Researcher: This site on a TfoX/Sxy family DNA transformation protein from Alphaproteobacteria mixes greasy side chains, acidic groups and exposed backbone. How does a minibinder cover the grease while satisfying the polar atoms?

The target is: MSSVDPMPLGAHLNPDDPVDSVRYLGPKSKRELNELNIMTVADLVNYGVIDAFLAVKAAGHPVTLNFLWAMFAGLMDLDFHKIPKEFKDAVKSELKSDGKVDNPSTD

The starting binder is: MSSISKEKIIEKLEELRSVVKEVLKKAKTFPGLYKLMIELLDEQKEKIEKGEVDYEEFLEILQFYAYSFPGKRAKRLIKLIYELMKAIEEQ

This is the structural model for those sequences.
Amino acid sequence: MSSVDPMPLGAHLNPDDPVDSVRYLGPKSKRELNELNIMTVADLVNYGVIDAFLAVKAAGHPVTLNFLWAMFAGLMDLDFHKIPKEFKDAVKSELKSDGKVDNPSTD
Amino acid sequence: MSSISKEKIIEKLEELRSVVKEVLKKAKTFPGLYKLMIELLDEQKEKIEKGEVDYEEFLEILQFYAYSFPGKRAKRLIKLIYELMKAIEEQ
């Protein structure tokens, strides 16, 4: 039984939709995620956005933090700029302290 | 009736908070996100009790946290996030 009805998603997204149905994700993102067996919207949500980002990066694909924000905002069908700054700062801090991603801005 | 809805939301919030604390004790990755989530839940509980909460904003941030955690290792945590969101939406 593959019920994913409780999964909150942005407008017009369904759990079984292909992962490039997500706003901001295109053919490159689809190929990179599909290599990890992340085929659908539900697959991405269940994998976890941060882990998906890290796995694509670990597979050797050139990705930036914008890919991470695109997945977060796209799943909610939100304007890219509406991700709360405090949330983004917390995620970046965790990635930096784990040694997984260098801070691209040294401001 | 609003009091009953508030009590149900706070009950789910406290249940989630308890699980986040349990997960944080064993966390090998992203302990800062778990700590920030606890701070968020404490802040929102205070706002709910004062009648100052923005539920739409709270739902959105809960959804961001639900997407952050790996489903295989955080099934109980994610389930409780969704249950809290449902309690908010049902008021």

Modeller: Each candidate edits the template, the best binder so far. All structures and binding effects here are a model's estimates, not measurements.

Researcher: What does F64->L + E90->N do?

Modeller: The predicted effect is positive, so this becomes the template. On binder helix 3, L64 keeps phenylalanine's contacts with target F72, M76, P84 and F87 but releases L78 and I83. Position 90, on helix 4, stays off the target. Leucine may fit this hydrophobic patch better, though neither edit is isolated.

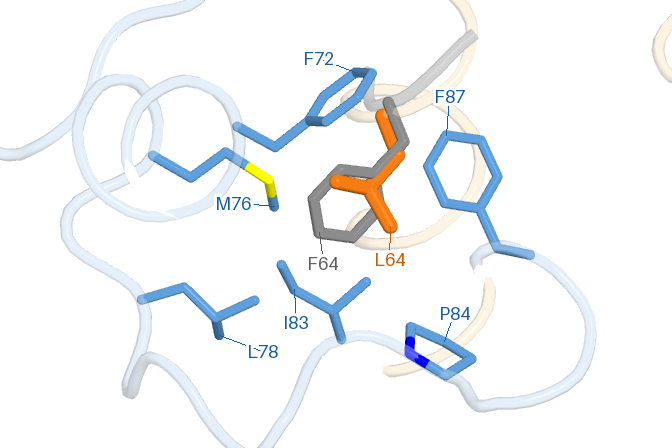
F64->L beside target F72, M76, P84 and F87, with the old side chain gray, the new orange and the target blue. Each close-up shows one of several predicted models, with close polar atoms joined by dashes; the text follows the consensus of the predictions, so the two can differ.

Researcher: And Q63->W + Y67->F + R73->L?

Modeller: It scores far below the template. On helix 3, W63 still meets target P8 and M76, but F67 lacks the hydroxyl that hydrogen-bonds to the target backbone at P8 and L75. On helix 4, L73 forfeits a salt bridge with target D51. Losing these polar links plausibly hurts.

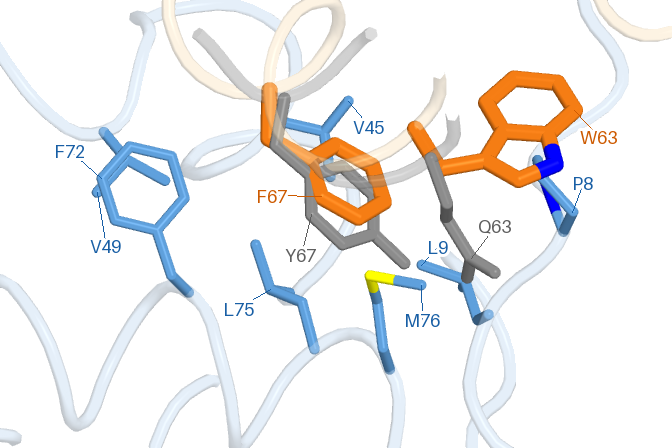
Y67->F and Q63->W near target P8, L75 and M76.

Researcher: What about L36->Y + E60->H + Y67->M?

Modeller: It underperforms in silico. On helix 2, position 36 shifts from target E86 to A90, while H60 stays against target M76. M67 loses tyrosine's side-chain hydrogen bonds and its contact with target V45, a likely cost.

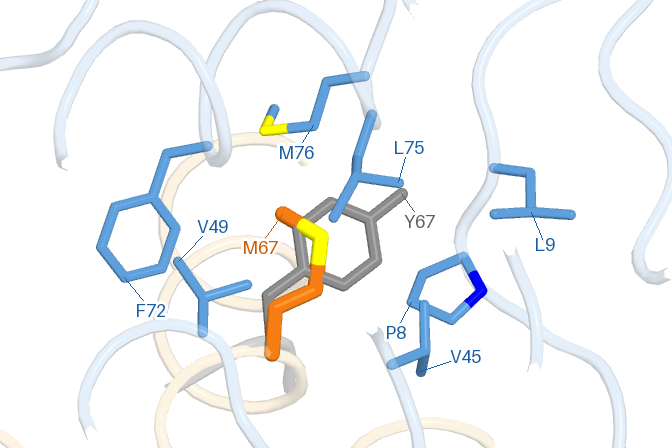
Y67->M near target P8, V45, F72 and L75.

Researcher: How does I61->L + L64->F + P70->A fare?

Modeller: It is predicted to weaken binding. L61 leans more on target P84, F64 regains target L78 and I83, and loop position 70 remains peripheral. Binder S68 loses target F72, perhaps because the larger ring crowds the patch.

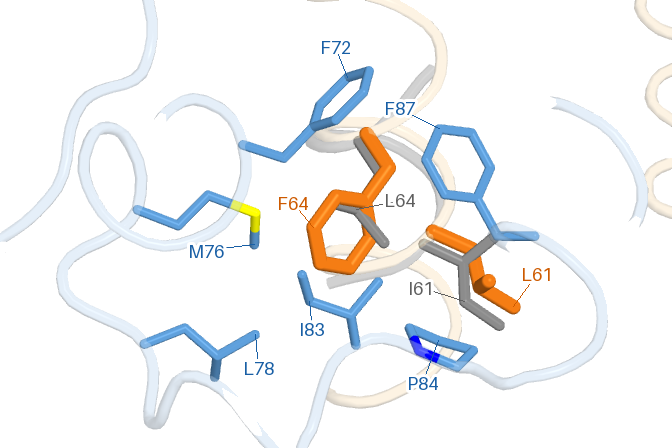
L64->F and I61->L among target F72, L78, I83 and P84.

Researcher: And I61->L + Y82->E?

Modeller: The predicted effect is negative. L61, like isoleucine, only grazes target P84. On helix 4, Y82 lies against target M7 and P8, whereas glutamate meets P6 instead. A carboxylate is probably poor cover for that nonpolar loop.

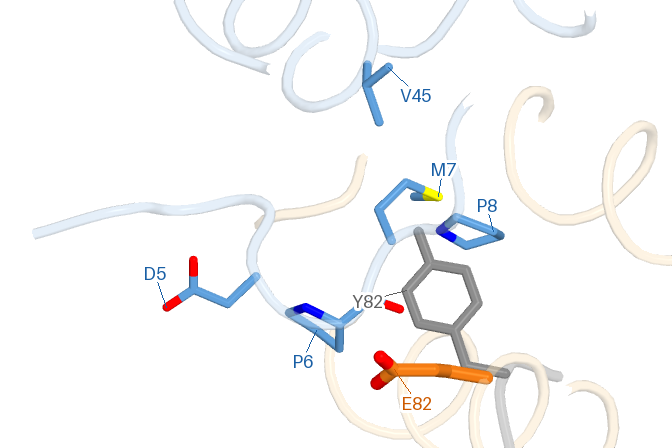
Y82->E beside target P6, M7 and P8.

Researcher: What happens with L33->V + L64->V + P70->V?

Modeller: It scores far below the template, and the model cannot place the binder reliably. In the template, L33 touches target F87 and V91, and L64 sits in the hydrophobic patch. Valine may be too short at 64, but there are no dependable contacts to check.

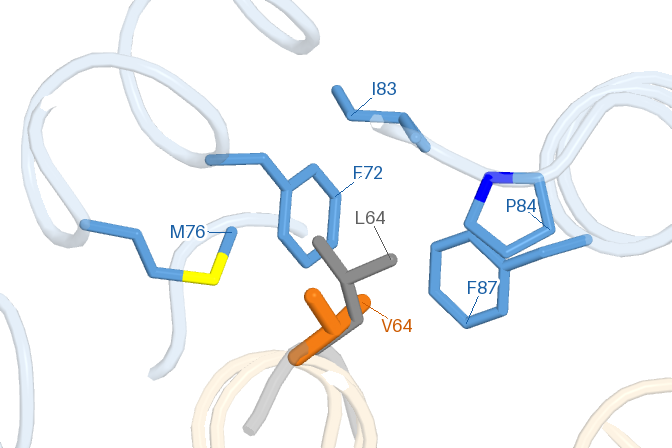
L64->V with target F72, M76, P84 and F87.

Researcher: And L33->Q + S68->G + P70->G?

Modeller: The predicted effect is strongly negative. Q33 gives up leucine's nonpolar hold on target F87 and V91, G68 barely reaches target F72, and binder Y67 loses its bond to target L75. The glycines may also loosen the end of helix 3 and the following loop.

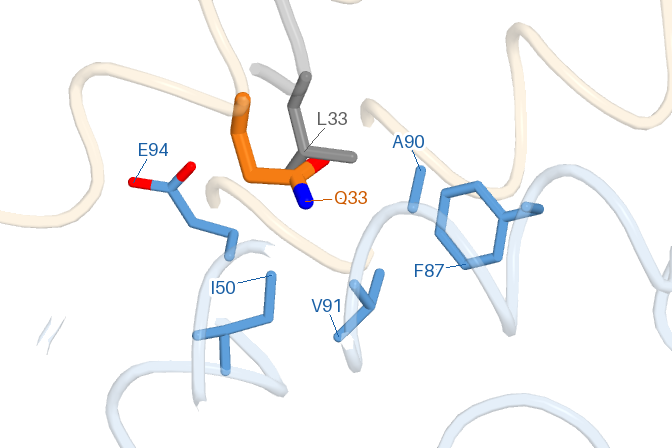
L33->Q near target F87, A90 and V91.

Researcher: How about L64->N + Y67->L?

Modeller: It underperforms badly in silico, with no trustworthy binding arrangement. Both positions normally contact target F72 and M76. Asparagine presumably suits that greasy surface poorly, and leucine cannot supply tyrosine's hydroxyl.

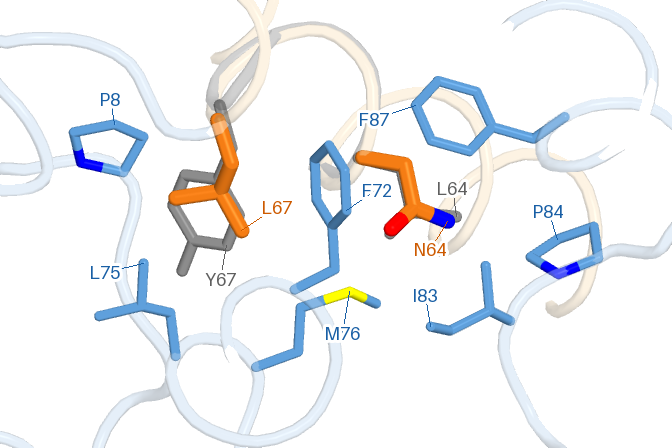
Y67->L and L64->N with target P8, F72, M76 and F87.

Researcher: And Q63->W + M85->W?

Modeller: It is predicted to weaken binding greatly. W63 keeps target P8 and M76, but W85, on helix 4, leaves P8 and merely brushes P6. Binder Y67 loses its bond to target L75, and binder Y82 loses target M7, suggesting that the bulky rings disturb their neighbours.

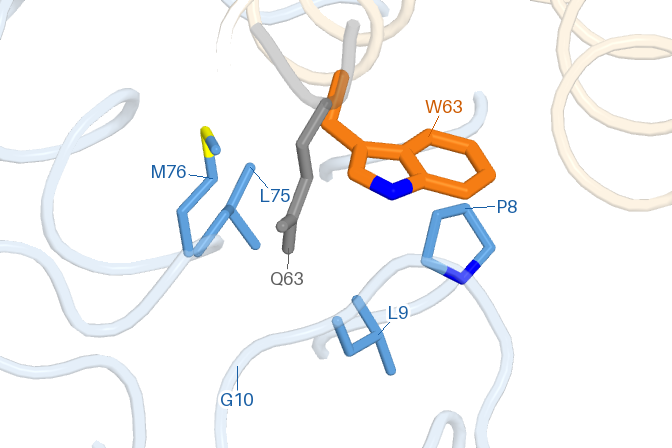
Q63->W near target P8, L75 and M76.

Researcher: What does I61->T + S68->T + F69->R give?

Modeller: It scores below the template. T68 adds target I50 and F87 to serine's contact with F72, T61 loses its faint touch on target P84, and R69 stays marginal in the loop. Binder R73's salt bridge disappears, which may offset the added packing.

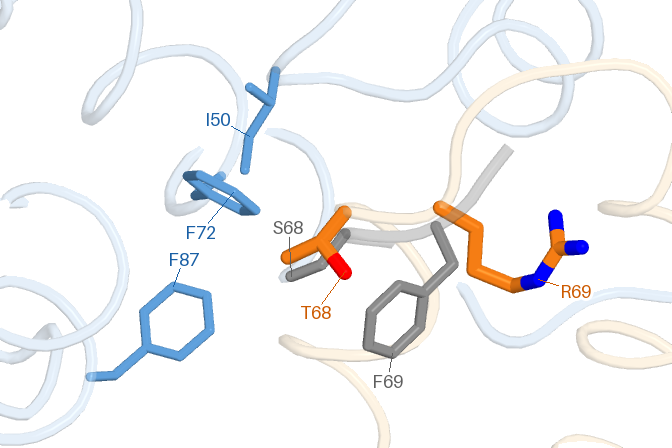
S68->T and F69->R with target I50, F72 and F87.

Researcher: And L64->F + Y82->F?

Modeller: The predicted effect is strongly negative. F64 adds target I83, and F82 keeps target M7 and P8, yet binder Y67 loses its bond to target L75. The contacts do not fully explain so large a drop.

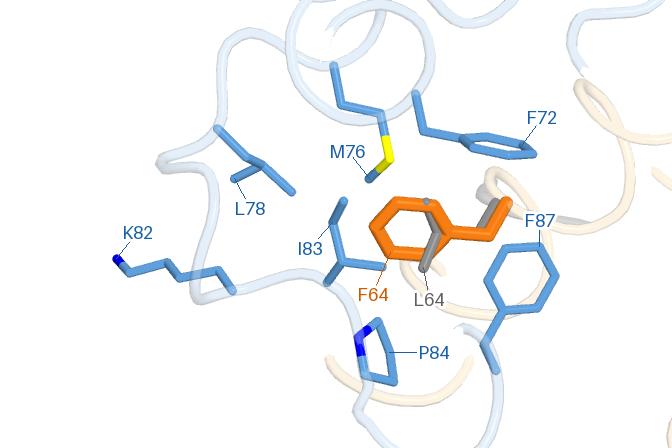
L64->F among target F72, M76, I83 and F87.

Researcher: What about L36->I + S68->K + R73->I?

Modeller: It scores far below the template, and its placement is uncertain. L36 normally meets target E86, and R73 pairs with target D51, which isoleucine cannot do. A long, charged lysine may also be hard to accommodate where S68 meets target F72.

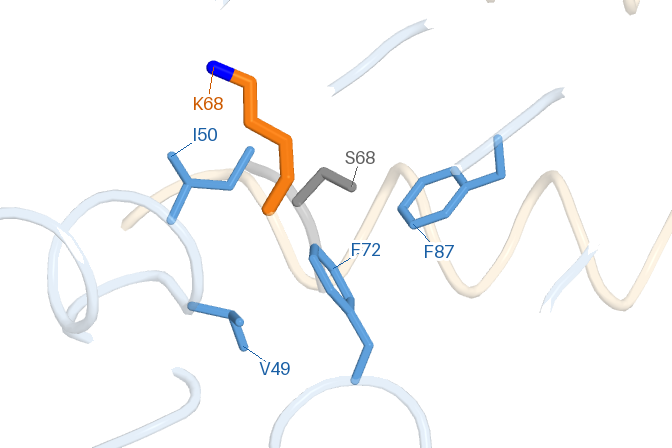
S68->K with target I50, F72 and F87.

Researcher: And L36->F + Y65->F + F69->A?

Modeller: The predicted effect is neutral, so the template stays. F36 extends from target E86 to F87 and A90, while binder L33 loses target V91. F65 still meets target F87, and A69 remains marginal, so the hydroxyl at 65 and the ring at 69 look dispensable.

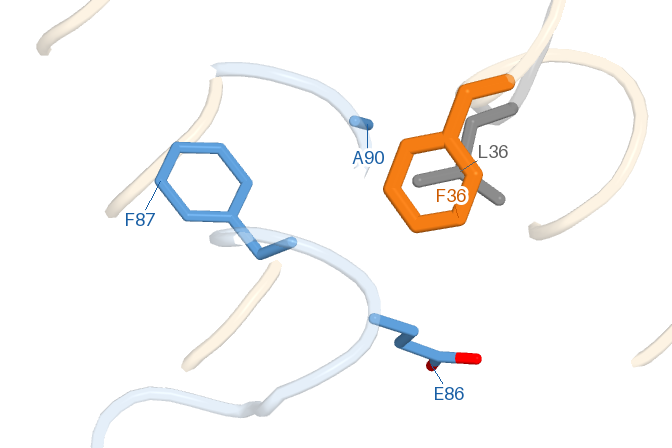
L36->F beside target E86, F87 and A90.

Researcher: How does G32->S + E60->Q + G71->V fare?

Modeller: It outperforms in silico and becomes the template. On helix 2, S32 keeps glycine's backbone bond to target E94, adds hydrogen bonds to S93 and E94, and touches A90. Q60 stays against target M76. V71, on helix 4, adds packing to its backbone bond with target N46. Both former glycines may now fill unused space.

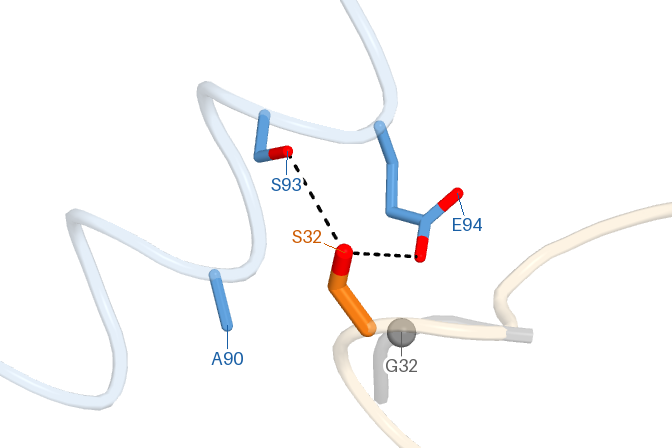
G32->S beside target A90, S93 and E94.

Researcher: And P31->Y + Q60->K + M85->F?

Modeller: It scores level with the template, which stays. On helix 2, Y31 replaces proline's packing against target E94 with a backbone hydrogen bond. K60 adds target L78, and F85 keeps target P8. Binder R73's salt bridge is lost, so gains and losses may cancel.

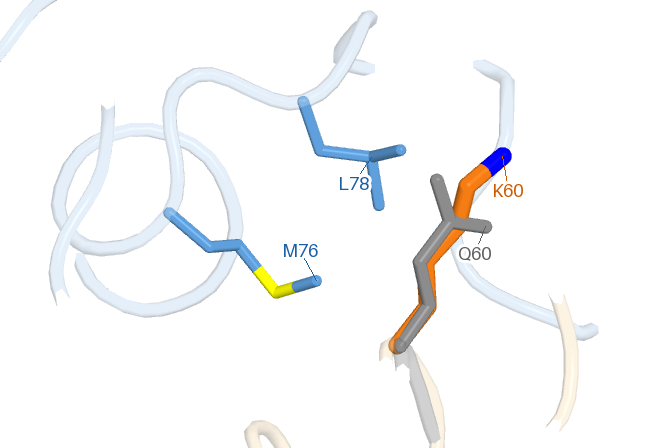
Q60->K beside target M76 and L78.

Researcher: What about S32->E + V71->N + K86->Y?

Modeller: Predicted binding is about unchanged, and these edits are not kept. E32 loses serine's side-chain bonds but retains its backbone bond and packing with target E94. N71 meets target N46 as valine does, and binder Y86 makes no lasting contact. Serine's hydroxyl therefore seems optional.

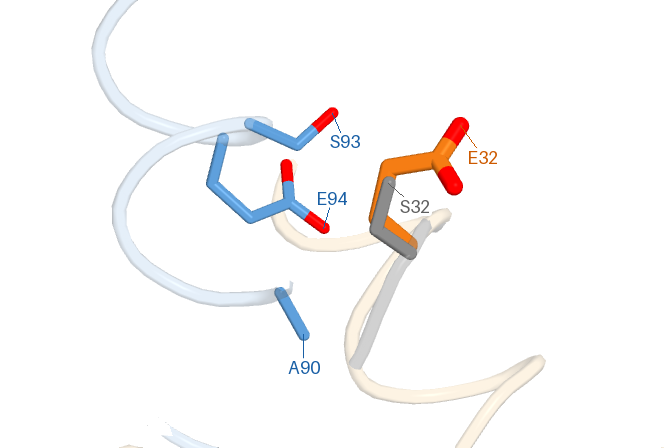
S32->E near target A90, S93 and E94.

Researcher: And S32->G + L64->F + V71->G?

Modeller: It is predicted to weaken binding. The glycines keep their backbone bonds but lose side-chain contact with target E94 and N46, while F64 regains target L78 and I83. This fits the earlier gains without separating their causes.

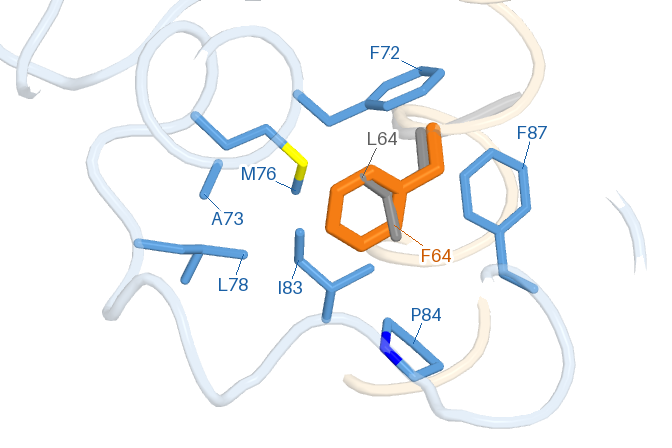
L64->F among target F72, L78, I83 and F87.

Researcher: What does P31->L + L33->V + L36->A do?

Modeller: It scores above the template and replaces it. Unlike proline, L31 has a backbone NH, and it hydrogen-bonds to target E94. V33 withdraws from target F87, A90 and V91, trading its own backbone bond to E94 for packing. A36 leaves target E86, and binder S32 loses its side-chain bond to E94. Smaller residues may let helix 2 seat better. Since V33 is tolerated here, the earlier triple-valine result probably owes more to position 64 or 70.

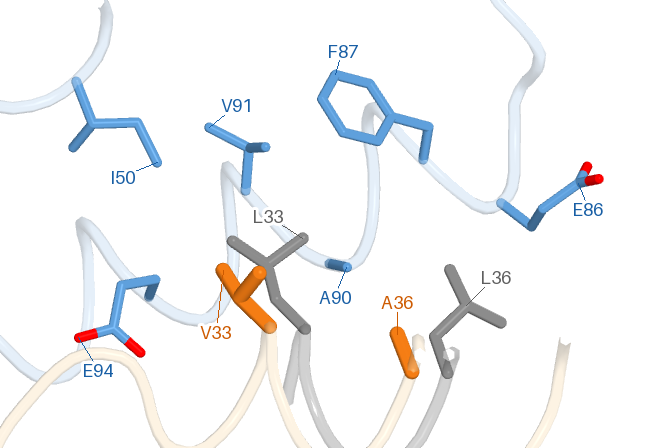
L33->V and L36->A near target E86, F87, A90 and E94.

Researcher: Which design is best overall?

Modeller: That one, which scores far above the start with a confidently modelled interface. It carries P31->L + G32->S + L33->V + L36->A + E60->Q + F64->L + G71->V + E90->N.

Its sequence is: MSSISKEKIIEKLEELRSVVKEVLKKAKTFLSVYKAMIELLDEQKEKIEKGEVDYEEFLQILQLYAYSFPVKRAKRLIKLIYELMKAIENQ

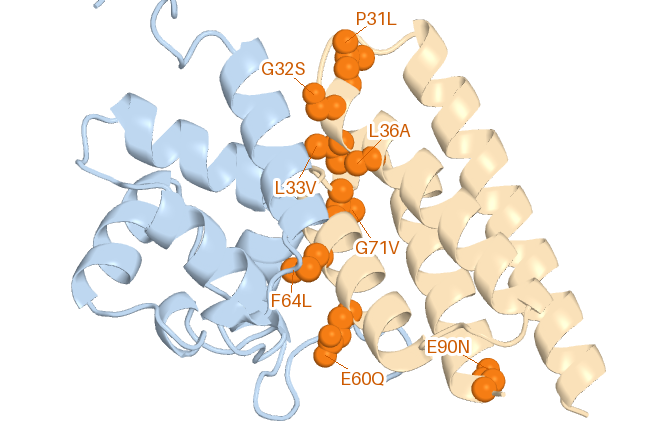
The final complex, with the target pale blue, the binder pale orange and changed side chains as orange spheres.

Researcher: So what does this target want?

Modeller: The predictions favor leucine at binder position 64, against target F72, M76, P84 and F87, and tyrosine at 67, bonding to the target backbone at P8 and L75. They favor keeping Q63 and Y82 near target P8, and a small S68 against target F72. Helix 2 does well offering backbone hydrogen bonds to target E94, with compact side chains at 33 and 36. Positions 32 and 71 appear to prefer a side chain over glycine.

Candidates with tryptophan at 63, phenylalanine, valine or asparagine at 64, or any tested replacement at 67, 68 or 82 all score below their templates. Those edits are worth avoiding, though each comes bundled with others, so individual blame remains an inference.